# Fitting a small helical binder to a PTS EIIA domain

How do you cover a protein surface where oily side chains lie next to charged and hydrogen-bonding ones? Burying the oily groups is favorable, but every polar group taken out of water needs a new partner. That was the problem posed by our target, a PTS EIIA type-2 domain-containing protein from Candidatus Wallbacteria.

Here is the target: MPSIAQLLNPSLVALNVRAAEKNGAISFLCDLISQNNKCDPEPLYTTIMNRESLQSTAVGHGVAIPHARCDVTDFIVAAAVSEKGMDFSSIDKQPVNLVFLIISPKNETSRYLQMLSQIAALLSSEKNRQELISAKTPEEFIEIVKRNERR

And here is the starting design, a 68-residue minibinder: NEEAEELAKEIRELKEEFPHISLAIDFFLRVLAEYADEEDPELYELFRELLKKHKEKAEEEAEEAAAQ

Co-folded model of the target and the binder:
Amino acid sequence: MPSIAQLLNPSLVALNVRAAEKNGAISFLCDLISQNNKCDPEPLYTTIMNRESLQSTAVGHGVAIPHARCDVTDFIVAAAVSEKGMDFSSIDKQPVNLVFLIISPKNETSRYLQMLSQIAALLSSEKNRQELISAKTPEEFIEIVKRNERR
Amino acid sequence: NEEAEELAKEIRELKEEFPHISLAIDFFLRVLAEYADEEDPELYELFRELLKKHKEKAEEEAEEAAAQ
């Protein structure tokens, strides 16, 4: 099973994102995926926003994990950092500084759950969250993920 | 689904016992709700296995803190 770090590449990590709220942030990340994977961003955006509208994935501590199962052949992970913070309608009403967007093929339920579990574990550590938010380059961001994703 | 409801109850109890892992617990509750109509026992067994790993890690961290 590929790790979170193996699915990320520098083109899928955005530091200093300027989006003010979830729609803009998710749209921006879908555009990055579209450019990197040469695919239509609209089905990705629509499916993720449909999921997000049911219940926010902003679970507190400045983190959101928007996710969906889409008609894709492989898992896709993209990440965004905003020092200013974004309004994701978090239950704790705090802005979101760190977003991990996960797209899964529809027929990969077991791997999907394992991936979501690994990301939740990574982000439960305040140390990990602060290091990721402070990363100066996409490559540094990915290295922090790689060092901490199996702990 | 009765199995999903029982698992959600277990997750809420874990959150109360280990508030410091509340991010993962809250996220799991939201993911579990996405599968409320599934009747695959292997799916719920995977959820329990993943939750057990988070609980074990939280217990280890609590024991280390108490020992210092």

The binder met the target with its second and third helices. Every structure and every effect on binding came from a computer model's assessment of the interface, and none was measured. At each step, a script edited the best binder so far, which I'll call the reference. Edited residues always belong to the binder.

## 1. Positions 26 and 54

We began with tyrosine in place of Asp26, which rested on target Val59, and leucine in place of His54, which hydrogen-bonded to target Ser117 and touched Ala121. Predicted affinity fell sharply, and the starting design remained the reference. The model could not place this binder reliably. Leucine cannot make histidine's hydrogen bond, but the tyrosine may also have contributed.

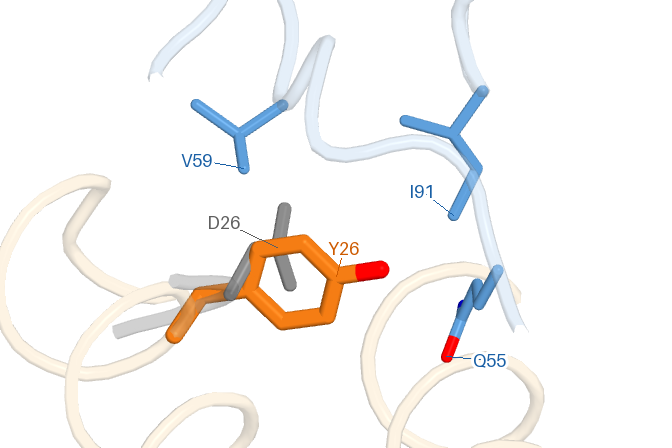
Tyrosine in place of Asp26 near target Gln55, Val59 and Ile91, with the old side chain gray, the new one orange and target residues blue. In every panel, a dashed line is a polar contact in that particular model; the discussion ignores those that don't recur across predictions.

## 2. Positions 23, 49 and 57

Next came isoleucine in place of Leu23, which lay against target Val59, His61, Val63 and Leu123. With it came lysine in place of Glu49 and arginine in place of Lys57, where neither old residue had a steady contact. Predicted affinity rose, making this the reference.

Ile23 traded target Val63 and Leu123 for Ser124 and Arg129, while Lys49 stayed out of contact. Arg57 reached target Ala121 and hydrogen-bonded to the backbone of Arg150, despite their like charges, and binder Glu60 formed a salt bridge with that same arginine. This added attachment may explain the gain.

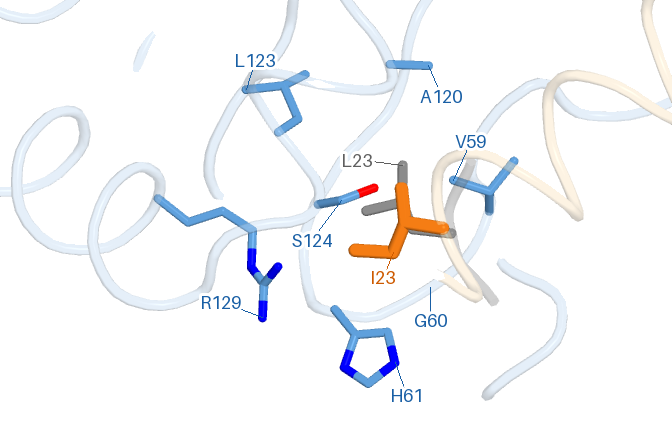
Isoleucine in place of Leu23, with target Val59, His61, Leu123, Ser124 and Arg129.

## 3. Positions 30 and 60

This step put glutamine in place of Arg30, which touched target Gln55 and Val59 and bonded to the Ser56 backbone, and proline in place of Glu60, the partner of target Arg150. Predicted affinity fell, so both were dropped. Gln30 kept the backbone bond and added one to target Arg51, but left Val59. Proline removed the salt bridge and may have distorted its helix.

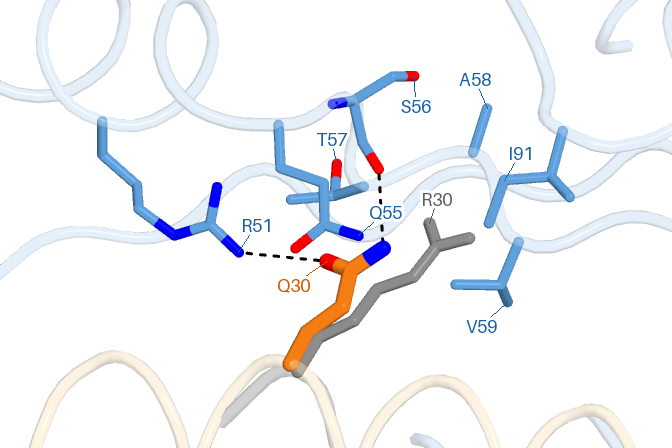
Glutamine in place of Arg30, with target Arg51, Gln55, Ser56 and Val59.

## 4. Positions 25 and 30

What about lysine in place of Arg30, beside the same target loop, with methionine in place of Ile25, which had no steady contact? The pair raised predicted affinity and entered the reference. Lys30 kept arginine's contacts and also settled against target Ser56, while binder Phe28 regained target Ser117. Lysine may have fitted more neatly, though Met25, still out of contact, could have helped indirectly.

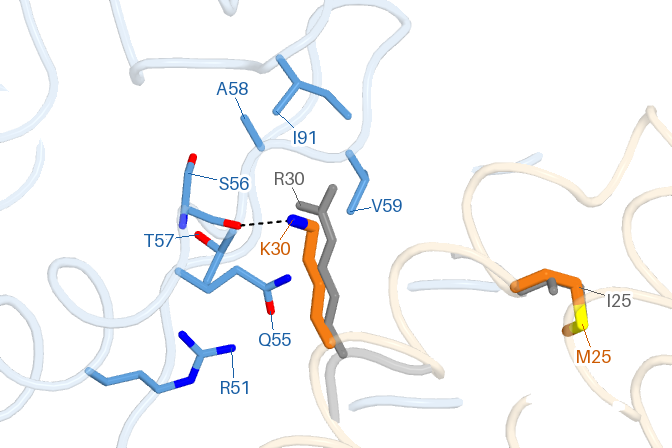
Lysine in place of Arg30 and methionine in place of Ile25, with target Gln55, Ser56 and Val59.

## 5. Positions 47 and 50

Now take leucine in place of Phe47 and isoleucine in place of Leu50. Both old residues touched target Leu113, and Leu50 also met Gln114 and Ser117. Predicted affinity fell, and the reference stood. Leu113 stayed covered, but Ile50 lost Gln114, and binder Val31 and Tyr35 lost target Leu116 and Thr109, respectively. Shape apparently mattered even among oily side chains.

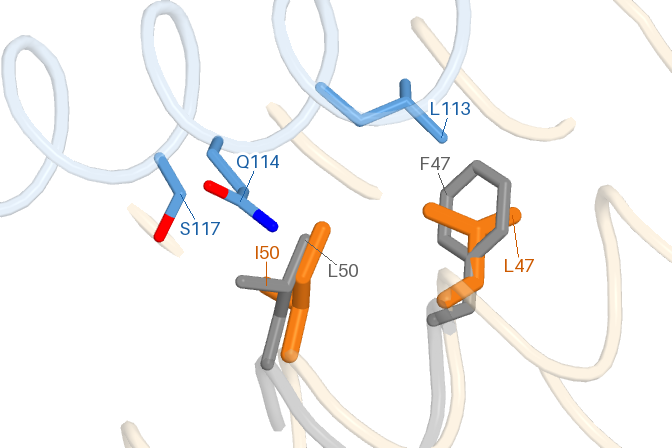
Leucine in place of Phe47 and isoleucine in place of Leu50, with target Leu113, Gln114 and Ser117.

## 6. Positions 34, 46 and 57

Here proline went in place of Glu34, which formed a salt bridge with target Arg51 and a hydrogen bond with His67. Phenylalanine went in place of Leu46, on target Ser110 and Leu113, and glutamate in place of Arg57, on target Arg150. Predicted affinity fell steeply, and all were discarded. No dependable complex emerged. A proline that removes both bonds and strains the helix is a plausible suspect.

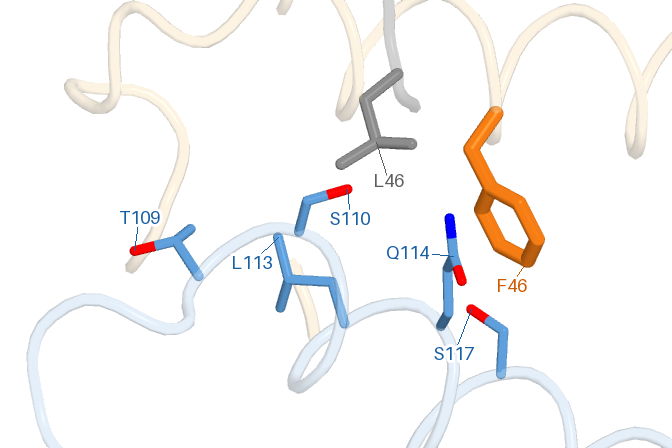
Phenylalanine in place of Leu46, with target Thr109, Ser110, Leu113 and Gln114.

## 7. Positions 30 and 54

This step paired threonine in place of Lys30, which lay along target Gln55, Ser56 and Val59, with arginine in place of His54, the partner of target Ser117. A large fall in predicted affinity ruled them out. Thr30 kept only Gln55, and Arg54 found no steady partner. Losing hydrogen bonds on both helices probably hurt.

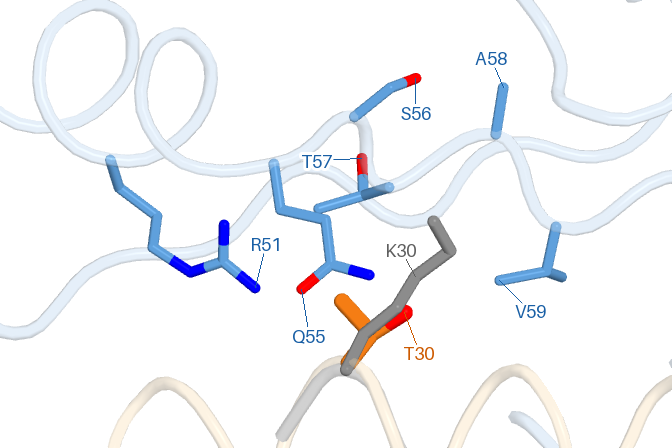
Threonine in place of Lys30, with target Gln55, Ser56 and Val59.

## 8. Position 47

Consider one added hydroxyl: tyrosine in place of Phe47, which rested on target Leu113. Predicted affinity fell, so phenylalanine stayed. Tyr47 still touched Leu113, and new contacts appeared, including a salt bridge from binder Glu38 to target Arg69. The contacts did not explain the fall, though the hydroxyl may have been costly to bury.

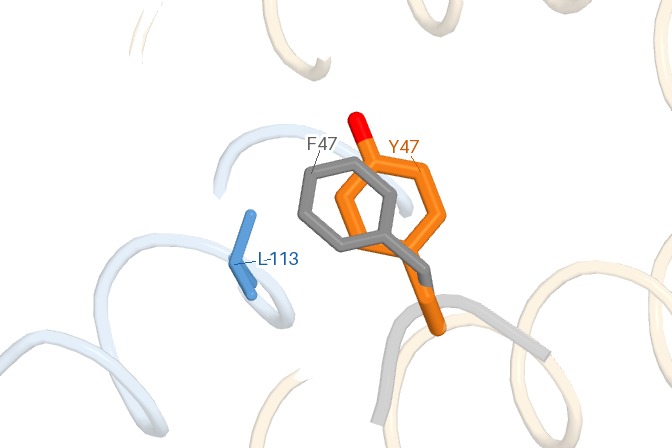
Tyrosine in place of Phe47, with target Leu113.

## 9. Position 23

Next was leucine in place of Ile23, which by then touched target Val59, His61, Leu123, Ser124 and Arg129. Predicted affinity rose, and this return to the starting residue joined the reference. Leu23 gave up Ser124 and Arg129 and recovered Val63, so its shape probably suited the oily patch better. In hindsight, step 2 likely gained through its other edits.

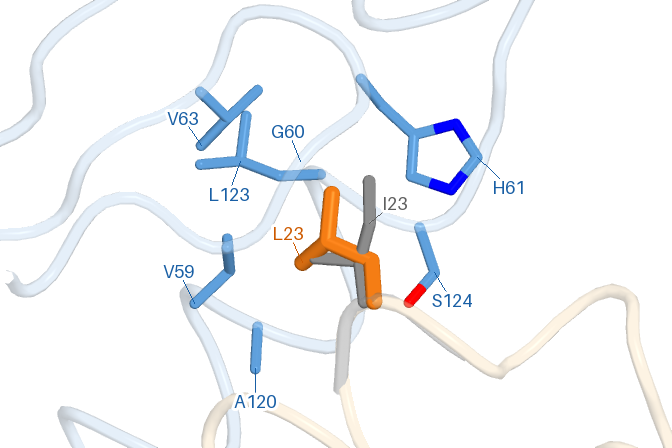
Leucine in place of Ile23, with target Val59, His61, Val63 and Leu123.

## 10. Positions 35 and 38

Then came phenylalanine in place of Tyr35, which met target Arg69, Thr109 and Leu113, and serine in place of Glu38, a loop residue without steady contacts. Up went predicted affinity, and both were carried forward. Phe35 kept those neighbors and added target Tyr112, while Ser38 made no lasting contact. A less polar ring may have nestled better, although neither edit was tested alone.

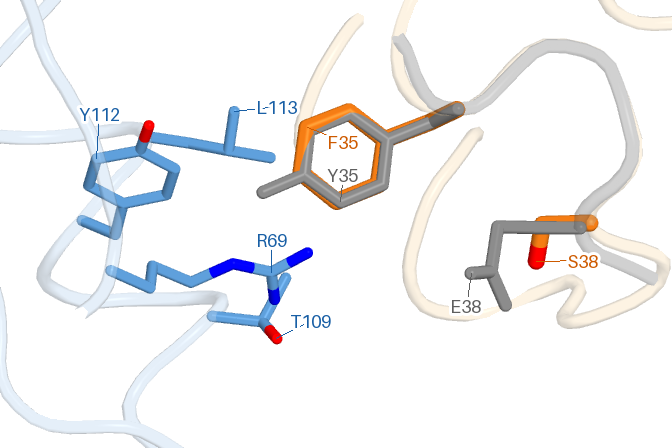
Phenylalanine in place of Tyr35 and serine in place of Glu38, with target Arg69, Thr109, Tyr112 and Leu113.

## 11. Positions 28 and 34

This step put histidine in place of Phe28, on target Ser117, and alanine in place of Glu34, the partner of target Arg51 and His67. Predicted affinity fell a long way, and neither survived. His28 still touched Ser117, but Ala34 only grazed Arg51. The missing carboxylate was the likelier cause.

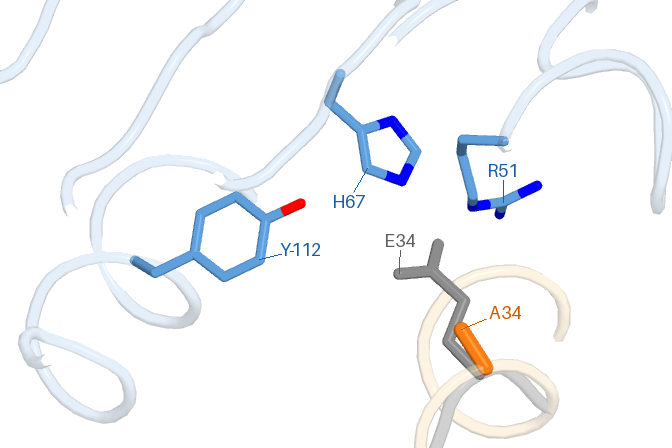
Alanine in place of Glu34, with target Arg51, His67 and Tyr112.

## 12. Positions 30 and 61

Now consider alanine in place of Lys30, which touched target Gln55 and Val59 and bonded to Ser56, with phenylalanine in place of Glu61, which brushed target Arg150. Predicted affinity held about level, and the reference was retained. Ala30 kept Gln55 and made a backbone hydrogen bond with target Arg51, while Phe61 had no steady contact. Binder Asp26 picked up target Val59 and Ile91, perhaps compensating for the lost lysine.

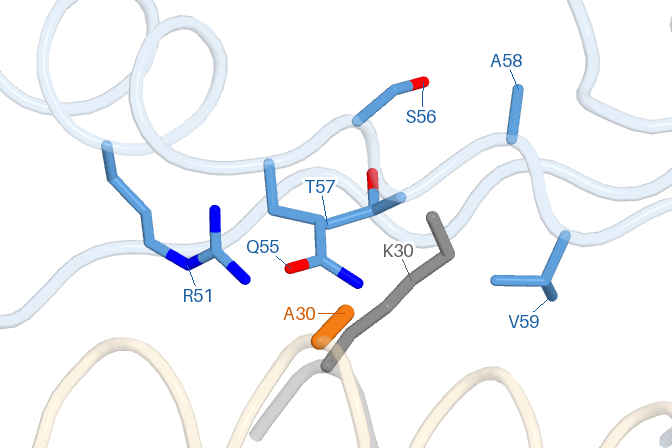
Alanine in place of Lys30, with target Arg51, Gln55, Ser56 and Val59.

## 13. Positions 18 and 53

Next we had tyrosine in place of Phe18, a loop residue with no steady contact, and glutamine in place of Lys53, which skimmed target Arg151. Predicted affinity was essentially unchanged, and neither was adopted. Neither new residue engaged the target, so these positions probably contributed little.

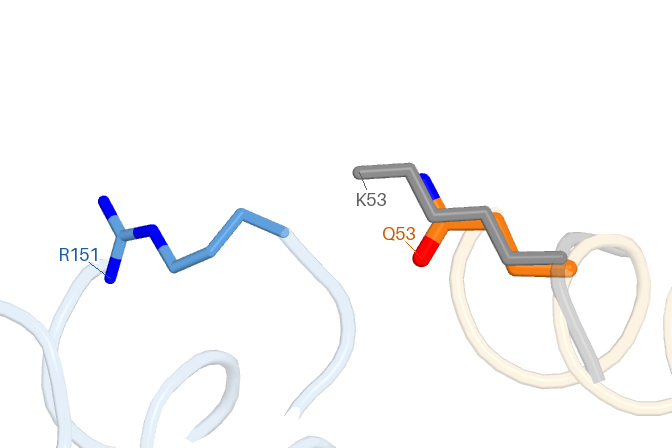
Glutamine in place of Lys53, with target Arg151.

## 14. Positions 23 and 30

This step combined tyrosine in place of Leu23, on the target patch around Val63, with valine in place of Lys30, beside target Gln55, Ser56 and Val59. Predicted affinity fell, leaving the reference intact. Tyr23 spread onto target Gly60, Ile65 and Ser124, but binder Phe27 lost target Val59, and Val30 kept only Gln55. The ring may have crowded its neighbor, or valine may have fitted poorly.

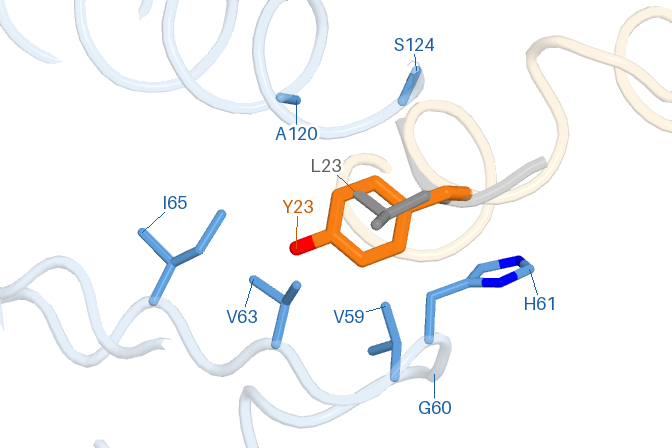
Tyrosine in place of Leu23, with target Val59, Gly60, His61, Val63 and Ile65.

## 15. Positions 20, 34 and 54

Threonine went in place of His20, which grazed target Ser124, tyrosine in place of Glu34, bonded to target Arg51 and His67, and leucine in place of His54, bonded to the side chain and backbone of target Ser117. Predicted affinity fell heavily, and all were rejected. Thr20 still grazed Ser124, Tyr34 lay on target Arg51 and Leu54, and the binder's new leucine kept only Ala121. Packing apparently could not replace the polar bonds.

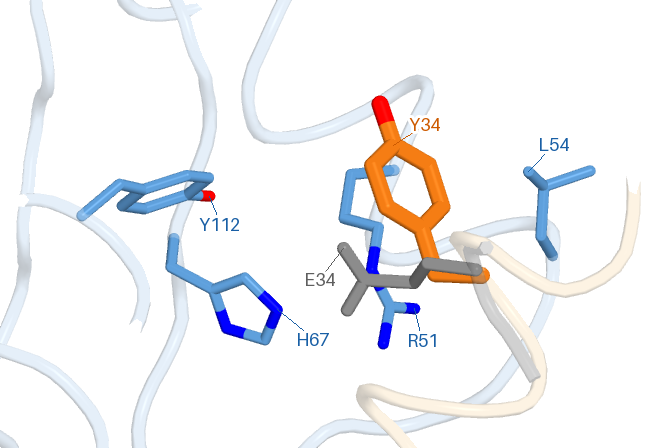
Tyrosine in place of Glu34, with target Arg51, Leu54 and His67.

## 16. Positions 27 and 50

Take tyrosine in place of Phe27, which sat among target Val59, Ile65, His67, Leu116 and Ala120, and lysine in place of Leu50, on target Leu113, Gln114 and Ser117. The fall in predicted affinity was large, and both were dropped. Tyr27 added hydrogen bonds to His67 and the Ile65 backbone, and Lys50 added one to Gln114. But Lys50 and binder Phe35 both left Leu113. The new bonds probably did not repay burying polar groups and losing oily contact.

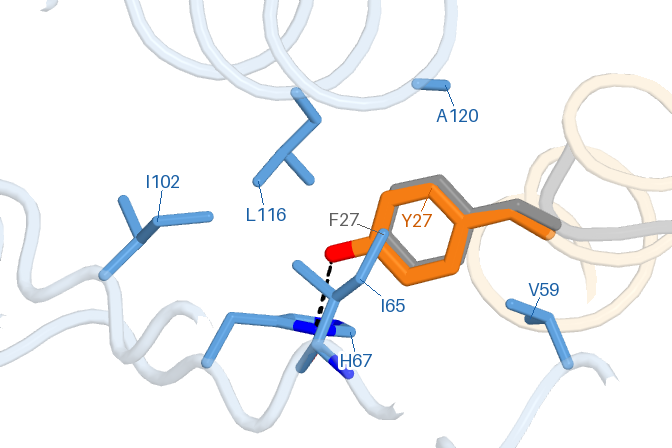
Tyrosine in place of Phe27, with target Val59, Ile65, His67, Leu116 and Ala120.

## 17. Positions 20, 54 and 57

Here came asparagine in place of His20, near target Ser124, methionine in place of His54, bonded to target Ser117, and lysine in place of Arg57, on target Arg150. Predicted affinity fell, so the reference stayed. Asn20 still brushed Ser124, Met54 kept only Ala121, and Lys57 shifted to target Arg151. Once again, losing the Ser117 bonds was a likely cost.

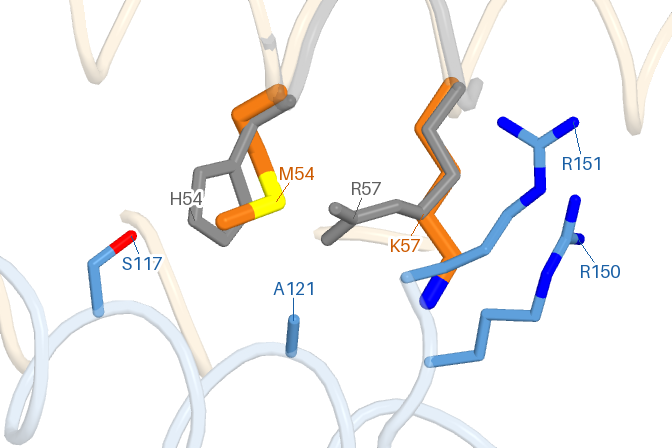
Methionine in place of His54 and lysine in place of Arg57, with target Ser117, Ala121, Arg150 and Arg151.

## 18. Positions 30, 34 and 46

This step put alanine in place of Lys30, bonded to target Ser56, asparagine in place of Glu34, bonded to target Arg51 and His67, and lysine in place of Leu46, on target Ser110 and Leu113. Predicted affinity fell sharply, and none was kept. Ala30 sat as in step 12, Asn34 merely touched Arg51, and Lys46 left Leu113. Because Ala30 had been tolerated before, suspicion fell on the other two.

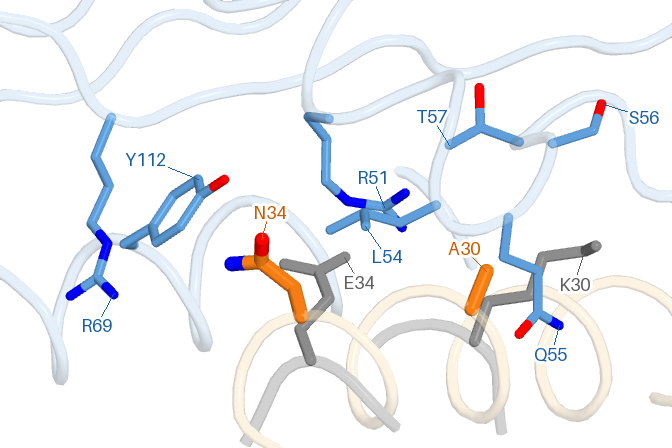
Alanine in place of Lys30 and asparagine in place of Glu34, with target Arg51, Gln55, Ser56 and Tyr112.

## 19. Positions 34 and 57

Consider isoleucine in place of Glu34, the partner of target Arg51 and His67, with tyrosine in place of Arg57, which lay against target Arg150. Predicted affinity fell, and the reference held. Tyr57 touched Ala121 and Arg150 without the charge repulsion, but Ile34 only leaned on Arg51. Any relief was probably outweighed by losing glutamate's bonds.

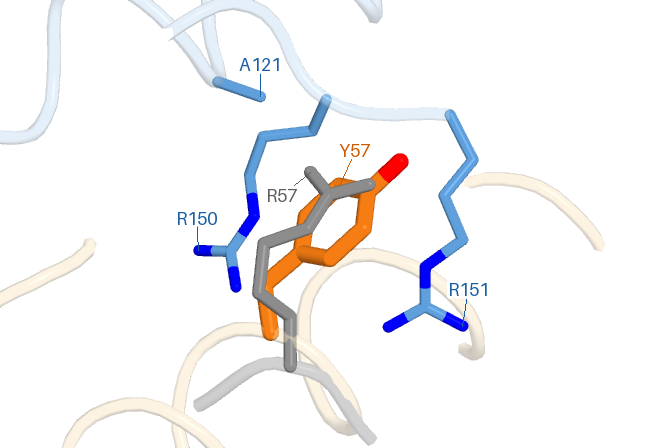
Tyrosine in place of Arg57, with target Ala121, Arg150 and Arg151.

## What this target wants

The best design came from step 10. It differed from the start by Met25, Lys30, Phe35, Ser38, Lys49 and Arg57, with far higher predicted affinity and a confidently modelled interface.

Here is its sequence: NEEAEELAKEIRELKEEFPHISLAMDFFLKVLAEFADSEDPELYELFRKLLKKHKERAEEEAEEAAAQ

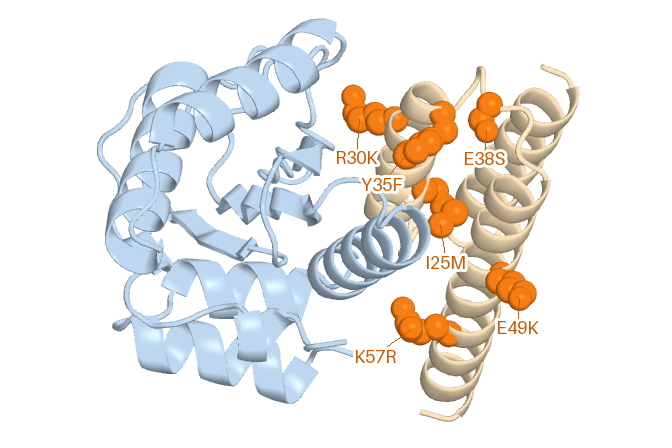
The final complex, with the target pale blue, the binder pale orange and side chains that differ from the start as orange spheres.

The predictions favored an oily center: binder Leu23 and Phe27 around target Val59, and binder Phe35, Leu46, Phe47 and Leu50 around target Leu113. Binder Ala24, Phe28 and Val31, kept throughout, covered more of that target helix. Single edits supported leucine over isoleucine at 23 and phenylalanine over tyrosine at 47.

They also favored two polar anchors, binder Glu34 for target Arg51 and His67, and binder His54 for target Ser117. Every design replacing either had lower predicted affinity, though always alongside other edits. Lys30 suited the target loop at Gln55 and Ser56, with alanine tolerated in one pairing, and Arg57 was retained beside target Arg150 despite its charge.

The predictions argued against prolines in the helices, against adding hydroxyls or charges to the oily center, and against trading either anchor for packing alone. Additional contacts did not by themselves raise predicted affinity.